Student: The target is 16S rRNA aminocarboxypropyltransferase from Euryarchaeota.

Target sequence: MELHVRYEGDDDPEKCTARKLARFGLAELHRSTPATPPGIVLNPFAERALSPADADAERLIALDCSWETAQEEAFDLDGPQRSLPFLVAGNPVNYGTPFQLNTVEAFAGALWILGESAQAEEILSKFRWGETFLDLNAEPLRRYADCADSAEVLDVQDDYLVD

Starting binder: NIEELLRILAPRVRTPEQLEKVLEKYFKPKIKEYFKKNPDELKKFKKKYRNNPRMRRVLNIVERIIRQ

Structure prediction before any mutation:
């Protein structure tokens, strides 16, 4: 799948993950919402969860921008709006925290759910914590990838929220 | 950013019981520290989101957490 990032372009080391993917030719950066091509938008504010029913998509769009920009512009990105189900961050900033994935982890989780596990592994391989993300989420990712649609993904998520 | 976190969680978690468990298990220290440093922010968020039922639910749970 093509990976695209709505990117504000600051030099913060924590925001370097999208730039690192682009340097490896694994994602494309876009400095404006109108310039970003259409695709499935990984929008943390979206109500509909990503599921295998979205697998025919050509592109994934992520946001790597300030909270203010994301709040104002995420729904203006062209395409279906999807949030990720319960997954925990493997990166050292948010380690073990649910729903707090960085851009690379969001792409990897999405790719895995969409049946693109080889591509998910490839992008994560560029980061020391990439294997940790897969190890932490191995069971839920496997189960989400076996779902038929968003409703089934949310039923699986419930098992991780009741504990 | 605590406001961002709460906005992300509000649509994601289907029941009040699940939401309370997630906030207490994963975010309780962060919530308490934030509102200790920013004592007026809870009132501001309650006013800002008064017409958002999901955010009202989140903020009621947050209020209980900070009182513990």
């Amino acid at each position: 799948m093509e990976l695209h990032v709505r990117y504000e372009g600051d030099d913060d080391p924590e925001k370097c993950t999208a730039r690192k993917l682009a340097r490896f030719g694994l994602a494309e950066l876009h400095r404006s919402t109108p310039a970003t091509p259409p695709g499935i938008v990984l929008n943390p504010f979206a109500e509909r969860a990503l599921s295998p029913a979205d697998a025919d998509a050509e592109r994934l769009i992520a946001l790597d921008c300030s909270w203010e920009t994301a709040q104002e512009e995420a729904f203006d990105l062209d395409g279906p709006q999807r949030s990720l189900p319960f997954l925990v961050a493997g990166n050292p900033v948010n380690y073990g925290t649910p729903f707090q994935l960085n851009t690379v982890e969001a792409f990897a989780g999405a790719l895995w759910i969409l049946g693109e596990s080889a591509q998910a592994e490839e992008i994560l391989s560029k980061f020391r914590w990439g294997e940790t993300f897969l190890d932490l989420n191995a069971e839920p990712l496997r189960r989400y990838a076996d779902c038929a649609d968003s409703a089934e993904v949310l039923d699986v998520q419930d098992d991780y929220l009741v504990d | 950013n605590i406001e961002e976190l709460l906005r992300i969680l509000a649509p994601r978690v289907r029941t009040p019981e699940q939401l309370e468990k997630v906030l207490e298990k994963y975010f309780k220290p962060k919530i308490k520290e934030y509102f200790k440093k920013n004592p007026d922010e809870l009132k501001k968020f309650k006013k800002k989101y008064r017409n958002n039922p999901r955010m009202r639910r989140v903020l009621n749970i947050v209020e209980r957490i900070i009182r513990q």

Tutor: Every structure and binding effect here is computed, not measured.

Student: Binder Val13, in a loop, packs against target Leu161. Would V13L make a poorer binder?

Tutor: No, a better one is predicted. Leu13 keeps Leu161 and reaches target Phe99, its extra length probably bridging these hydrophobic side chains. This becomes the working design.

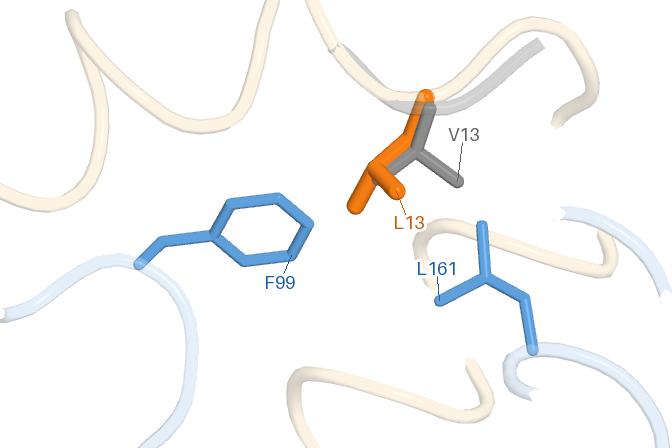
V13L with target Phe99 and Leu161; close-ups show old side chains gray, new ones orange and target residues blue. Each close-up shows one of several predicted models, with close polar atoms joined by dashes; only those that persist from model to model count as bonds in the text.

Student: In the binder's first helix, Glu4 touches target Trp67, while Arg12 hydrogen-bonds to target Pro44, Ser83 and Gln157 and touches Phe99. Is E4F with R12H less sticky?

Tutor: Yes, less sticky in the prediction. Phe4 packs against target Phe45 and Trp67, but His12 retains only Phe99. Lost hydrogen bonds may outweigh the added packing, though neither mutation is isolated.

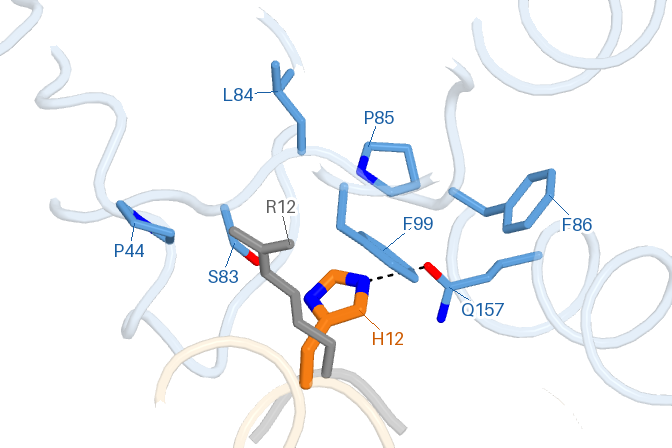
R12H with target Pro44, Ser83, Phe99 and Gln157.

Student: Binder Arg54, in the fourth helix, forms a salt bridge with target Glu47. Does R54Y with R12L hold the target more firmly?

Tutor: No, far less firmly, and the modelled binding mode becomes uncertain. Removing both charged hydrogen-bond donors may be the cause.

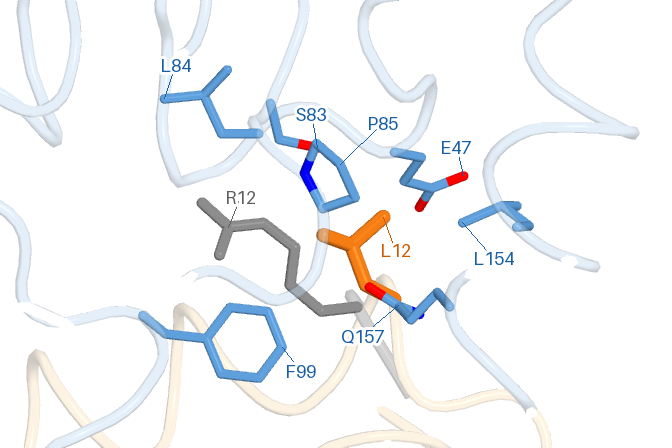
R12L with target Ser83, Phe99 and Gln157.

Student: Binder Leu5 rests against target Gln100. Suppose L5Y were present: would binding suffer?

Tutor: Yes, it is predicted to suffer greatly. Tyr5 keeps Gln100 and hydrogen-bonds to target Asn94, but binder Arg12 loses its bonds to Pro44 and Gln157. The ring may shift the helix.

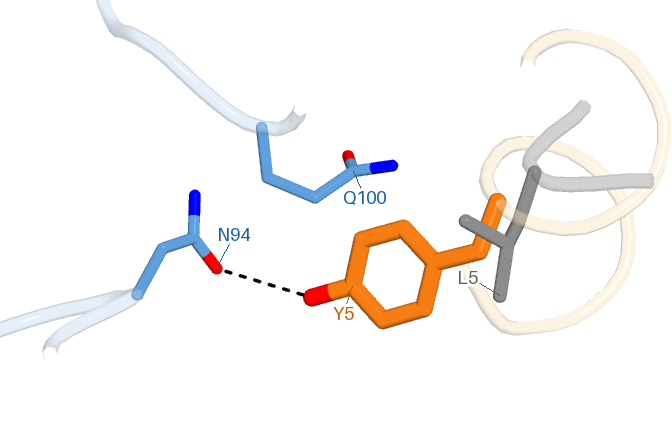
L5Y with target Asn94 and Gln100.

Student: In the binder's second helix, Pro16 has no lasting target contact, while Phe27 touches target Thr97, Pro98 and Gln100. Does P16L with F27L reduce stickiness?

Tutor: Yes, sharply, by prediction, and no reliable complex emerges. Leucine may cover that target loop poorly, or losing proline may unsettle the helix's start.

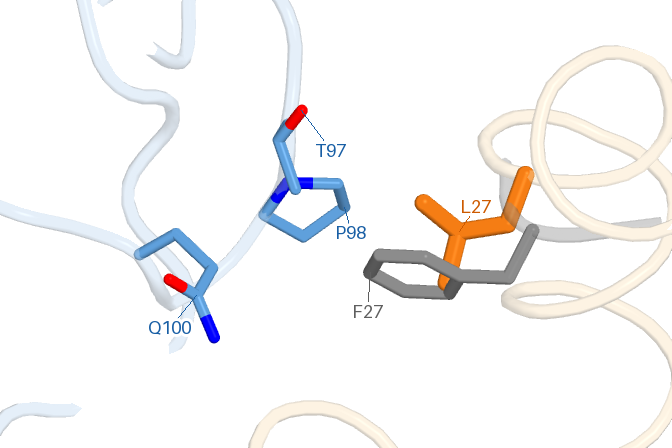
F27L with target Thr97, Pro98 and Gln100.

Student: Binder Ile31 makes no consistent target contact. Does I31Y with R12H give a firmer grip?

Tutor: No, the computed grip is much looser. His12 hydrogen-bonds to target Leu84 and Gln157, while binder Arg14 loses its salt bridge to Asp155. Tyr31 stays off the target and might disturb the binder's own packing.

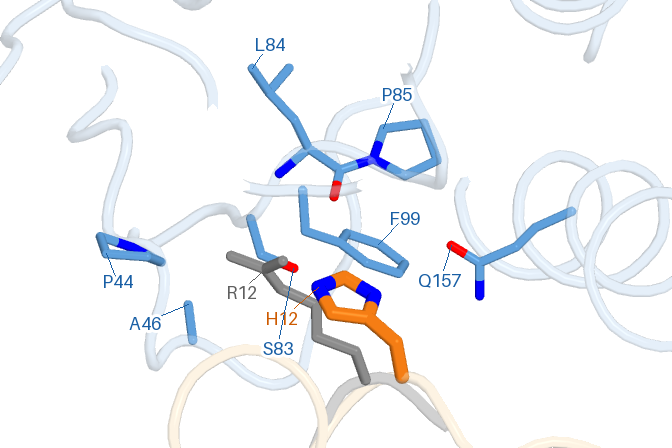
R12H with target Leu84, Phe99 and Gln157.

Student: Binder Leu9 packs against target Phe99. Would L9W make a poorer binder?

Tutor: Yes, a far poorer one is expected. Trp9 adds target Pro44 and Gln100, but binder Arg7 leaves Phe45, and Arg12 loses hydrogen bonds to Pro44 and Ser83. Its bulk probably displaces the helix.

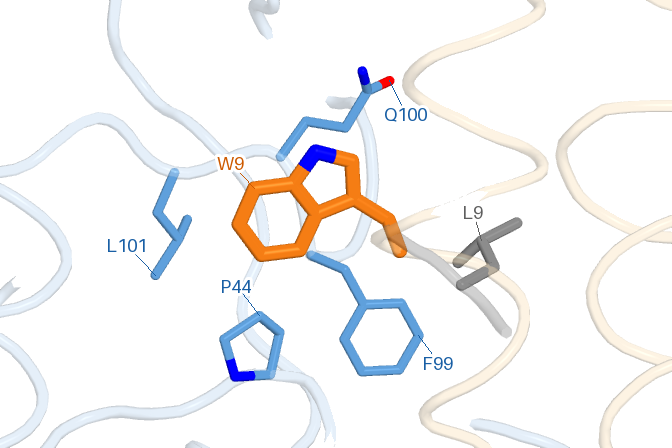
L9W with target Pro44, Phe99 and Gln100, the old binder overlaid on the new pose.

Student: Binder Arg7 touches target Phe45 and hydrogen-bonds to Gln71, near Glu4 on target Trp67. Is E4D with R7Q less sticky?

Tutor: Yes, predicted stickiness falls steeply. Gln7 keeps Phe45 and Asp4 takes over Gln71, but leaves Trp67. These shorter side chains may cover the aromatic patch less well.

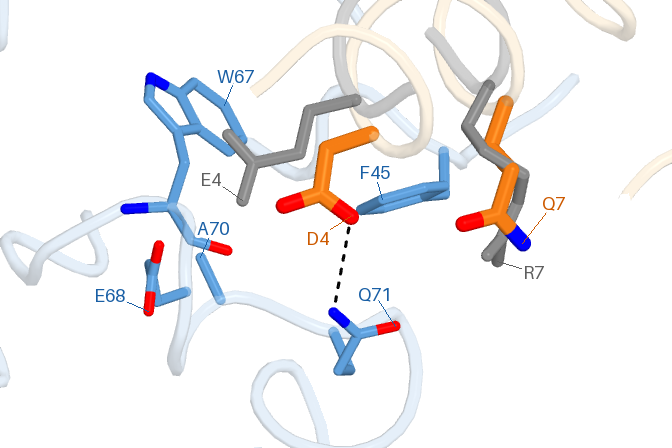
E4D and R7Q with target Phe45, Trp67 and Gln71.

Student: Binder Leu9 and Arg12 both touch target Phe99. Does L9Y with R12I bind more firmly?

Tutor: No, far less firmly in the model. Both still touch Phe99, but isoleucine's side chain cannot hydrogen-bond to target Pro44 or Ser83. Tyrosine's bulk may also hurt.

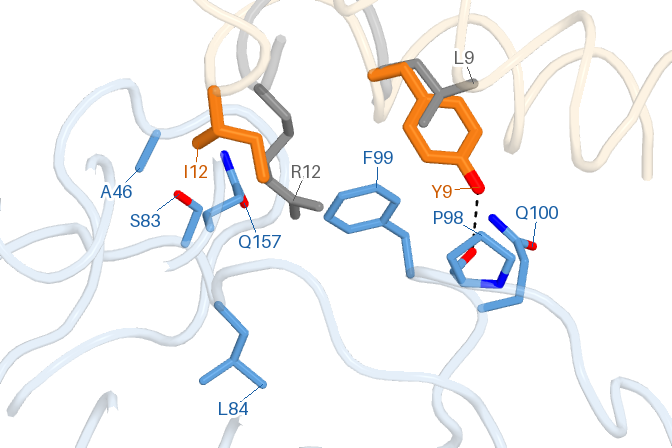
L9Y and R12I with target Ser83, Phe99 and Gln157.

Student: Binder Tyr26 lies against target Phe86 and Pro98, and Phe27 shares Pro98. Would Y26N with F27M weaken binding?

Tutor: Yes, severely, according to the prediction, which cannot place the binder with confidence. Aromatic rings stack well on proline, and losing both probably removes an anchor.

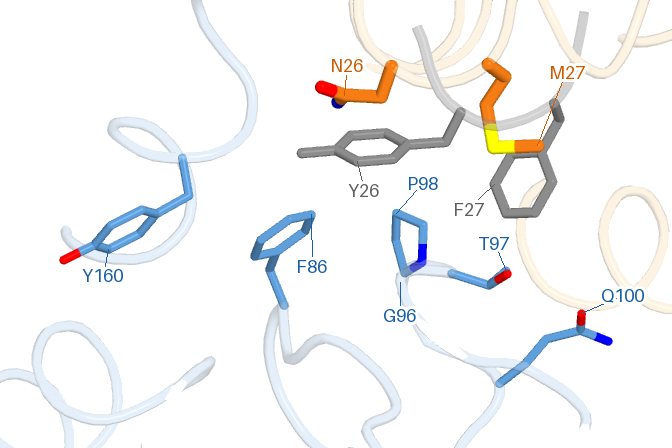
Y26N and F27M with target Phe86, Thr97 and Pro98.

Student: Binder Leu9 and Leu13 share target Phe99, and Leu13 also touches Leu161. Is L9M with L13N less sticky?

Tutor: Yes, much less by computation, with no dependable binding mode. Polar asparagine seems ill-suited between hydrophobic residues, though methionine may contribute.

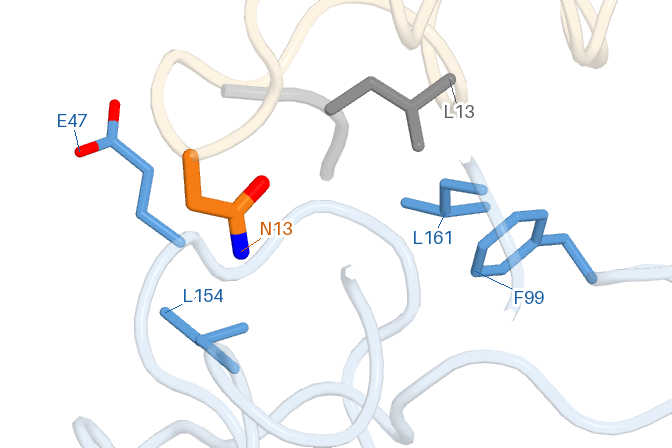
L13N with target Phe99 and Leu161, the mutant overlaid on the earlier design's pose.

Student: Binder Asn38 sits in a loop without steady target contact. Does N38H tighten the hold?

Tutor: No, the predicted hold is looser. His38 also stays off the target, so contacts don't explain this.

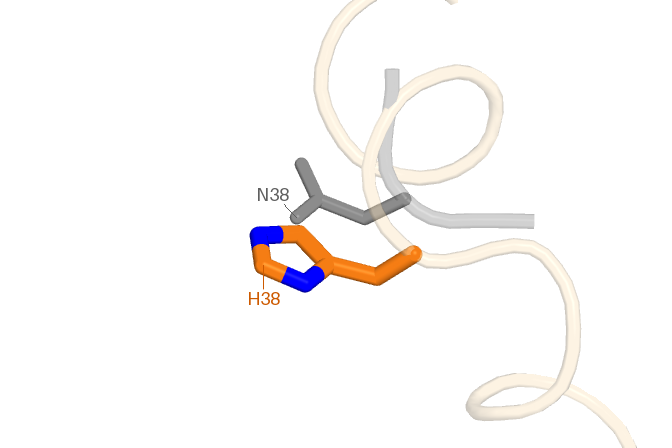
N38H, with no target residue near enough to draw.

Student: Binder Glu4 and Leu5 touch target Trp67 and Gln100, respectively. Would E4N with L5Y make a poorer binder?

Tutor: Yes, a much poorer one is predicted. Asn4 trades Trp67 for hydrogen bonds to the backbone of target Glu68 and Ala70, while Tyr5 keeps Gln100. L5Y alone already fares badly, so it may be responsible.

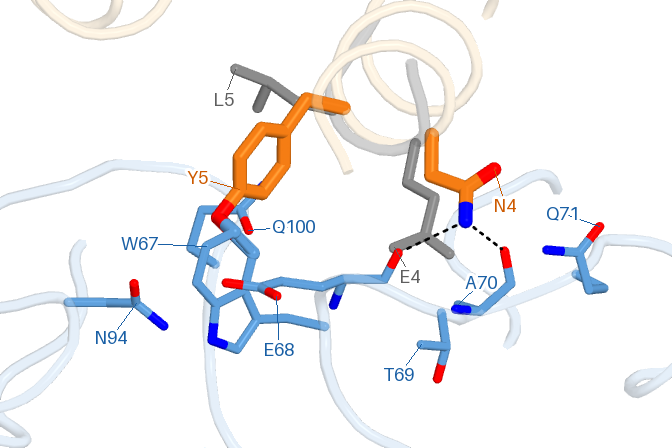
E4N and L5Y with target Trp67, Glu68, Ala70 and Gln100.

Student: Binder Leu13 spans target Phe99 and Leu161. Does L13Y reduce stickiness?

Tutor: Yes, a large drop is predicted, and the binder's placement is unresolved. Space that suits leucine better than valine may be too tight for tyrosine, or unsuited to its hydroxyl.

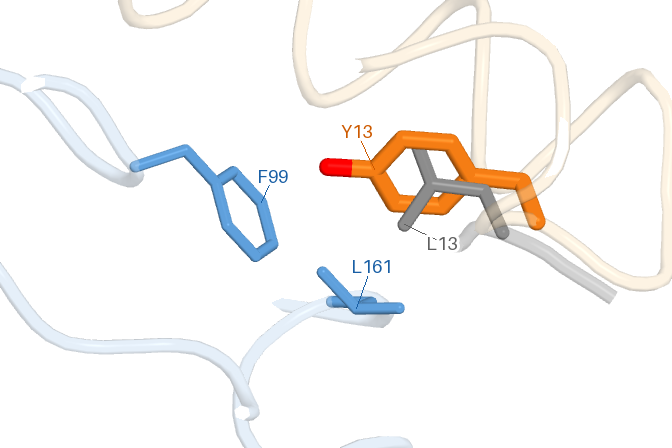
L13Y with target Phe99 and Leu161.

Student: Binder Pro11 grazes target Phe45 and Glu47, and Lys21 brushes target Leu161, Val162 and Asp163. Does P11H with K21Y bind more firmly?

Tutor: Yes, more firmly in the prediction. His11 packs against Phe45 and hydrogen-bonds to its backbone and to Glu47, while Tyr21 settles onto Leu161 through Asp163. Either may supply the gain, which comes despite binder Arg12 losing its bonds to Pro44 and Gln157. Both join the working design.

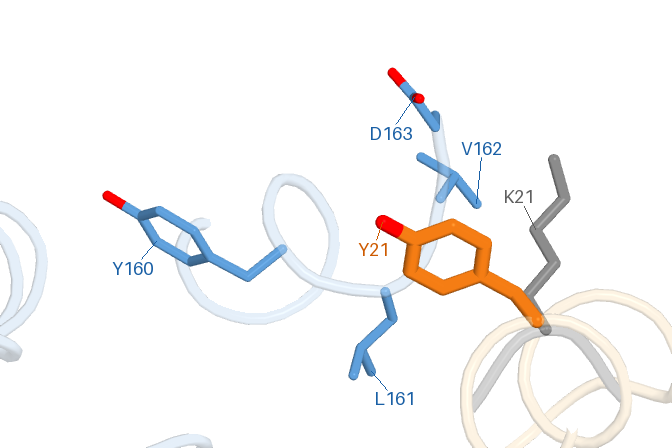
K21Y with target Leu161, Val162 and Asp163.

Student: Binder Arg12 now touches target Ser83 and Phe99 and hydrogen-bonds to Leu84's backbone. Binder Leu19 has no regular target contact. Would R12H with L19A make a poorer binder?

Tutor: No, a better one is predicted, so both stay. His12 keeps Phe99 and hydrogen-bonds to target Pro44's backbone, a bond missing from the earlier R12H mutants. Binder His11 gains target Ala46 and Val22 gains Leu161, although Leu13 leaves Phe99. Ala19 stays off the target. Histidine's value seems to depend on its surroundings, but the credit cannot be divided.

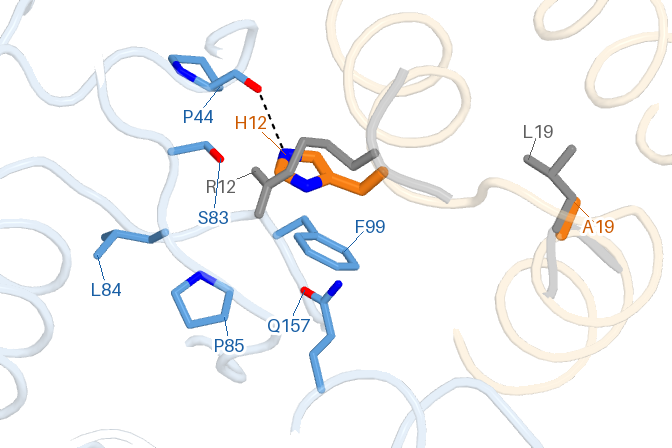
R12H and L19A with target Pro44, Ser83, Leu84 and Phe99.

Student: Which design is best overall?

Tutor: This last one, with P11H, R12H, V13L, L19A and K21Y. It is predicted to bind far better than the start, with a confidently modelled interface.

Final binder: NIEELLRILAHHLRTPEQAEYVLEKYFKPKIKEYFKKNPDELKKFKKKYRNNPRMRRVLNIVERIIRQ

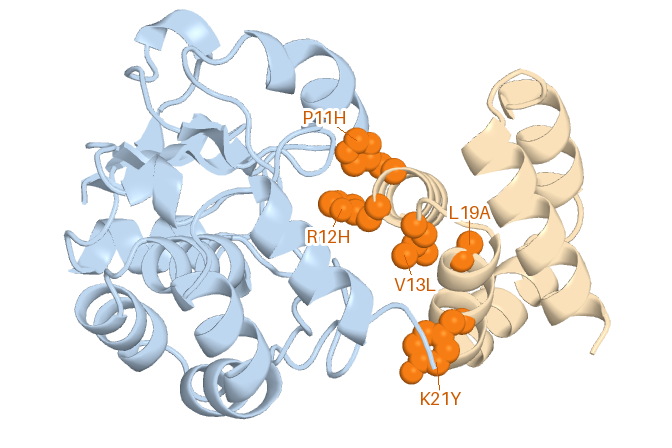
The final complex, target pale blue and binder pale orange, with changed side chains as orange spheres.

Student: What does this target want from a binder?

Tutor: The predictions favor leucines at binder positions 5, 9 and 13, against target Gln100, Phe99 and Leu161. They favor aromatic rings at binder positions 26 and 27 over target Pro98, and probably at 21 along Leu161 through Asp163. Binder positions 11 and 12 appear to suit hydrogen-bond donors, here histidines, facing the target backbone from Pro44 to Ala46. The long side chains of binder Glu4 and Arg7 cover target Trp67 and Phe45, while binder Arg14 and Gln18, never varied, engage target Asp158.

The predictions argue against large rings at binder positions 5, 9 and 13. Less certainly, since these come from paired mutations, avoid aliphatic residues at 12, asparagine at 13, shortening 4 and 7, or removing the rings at 26 and 27.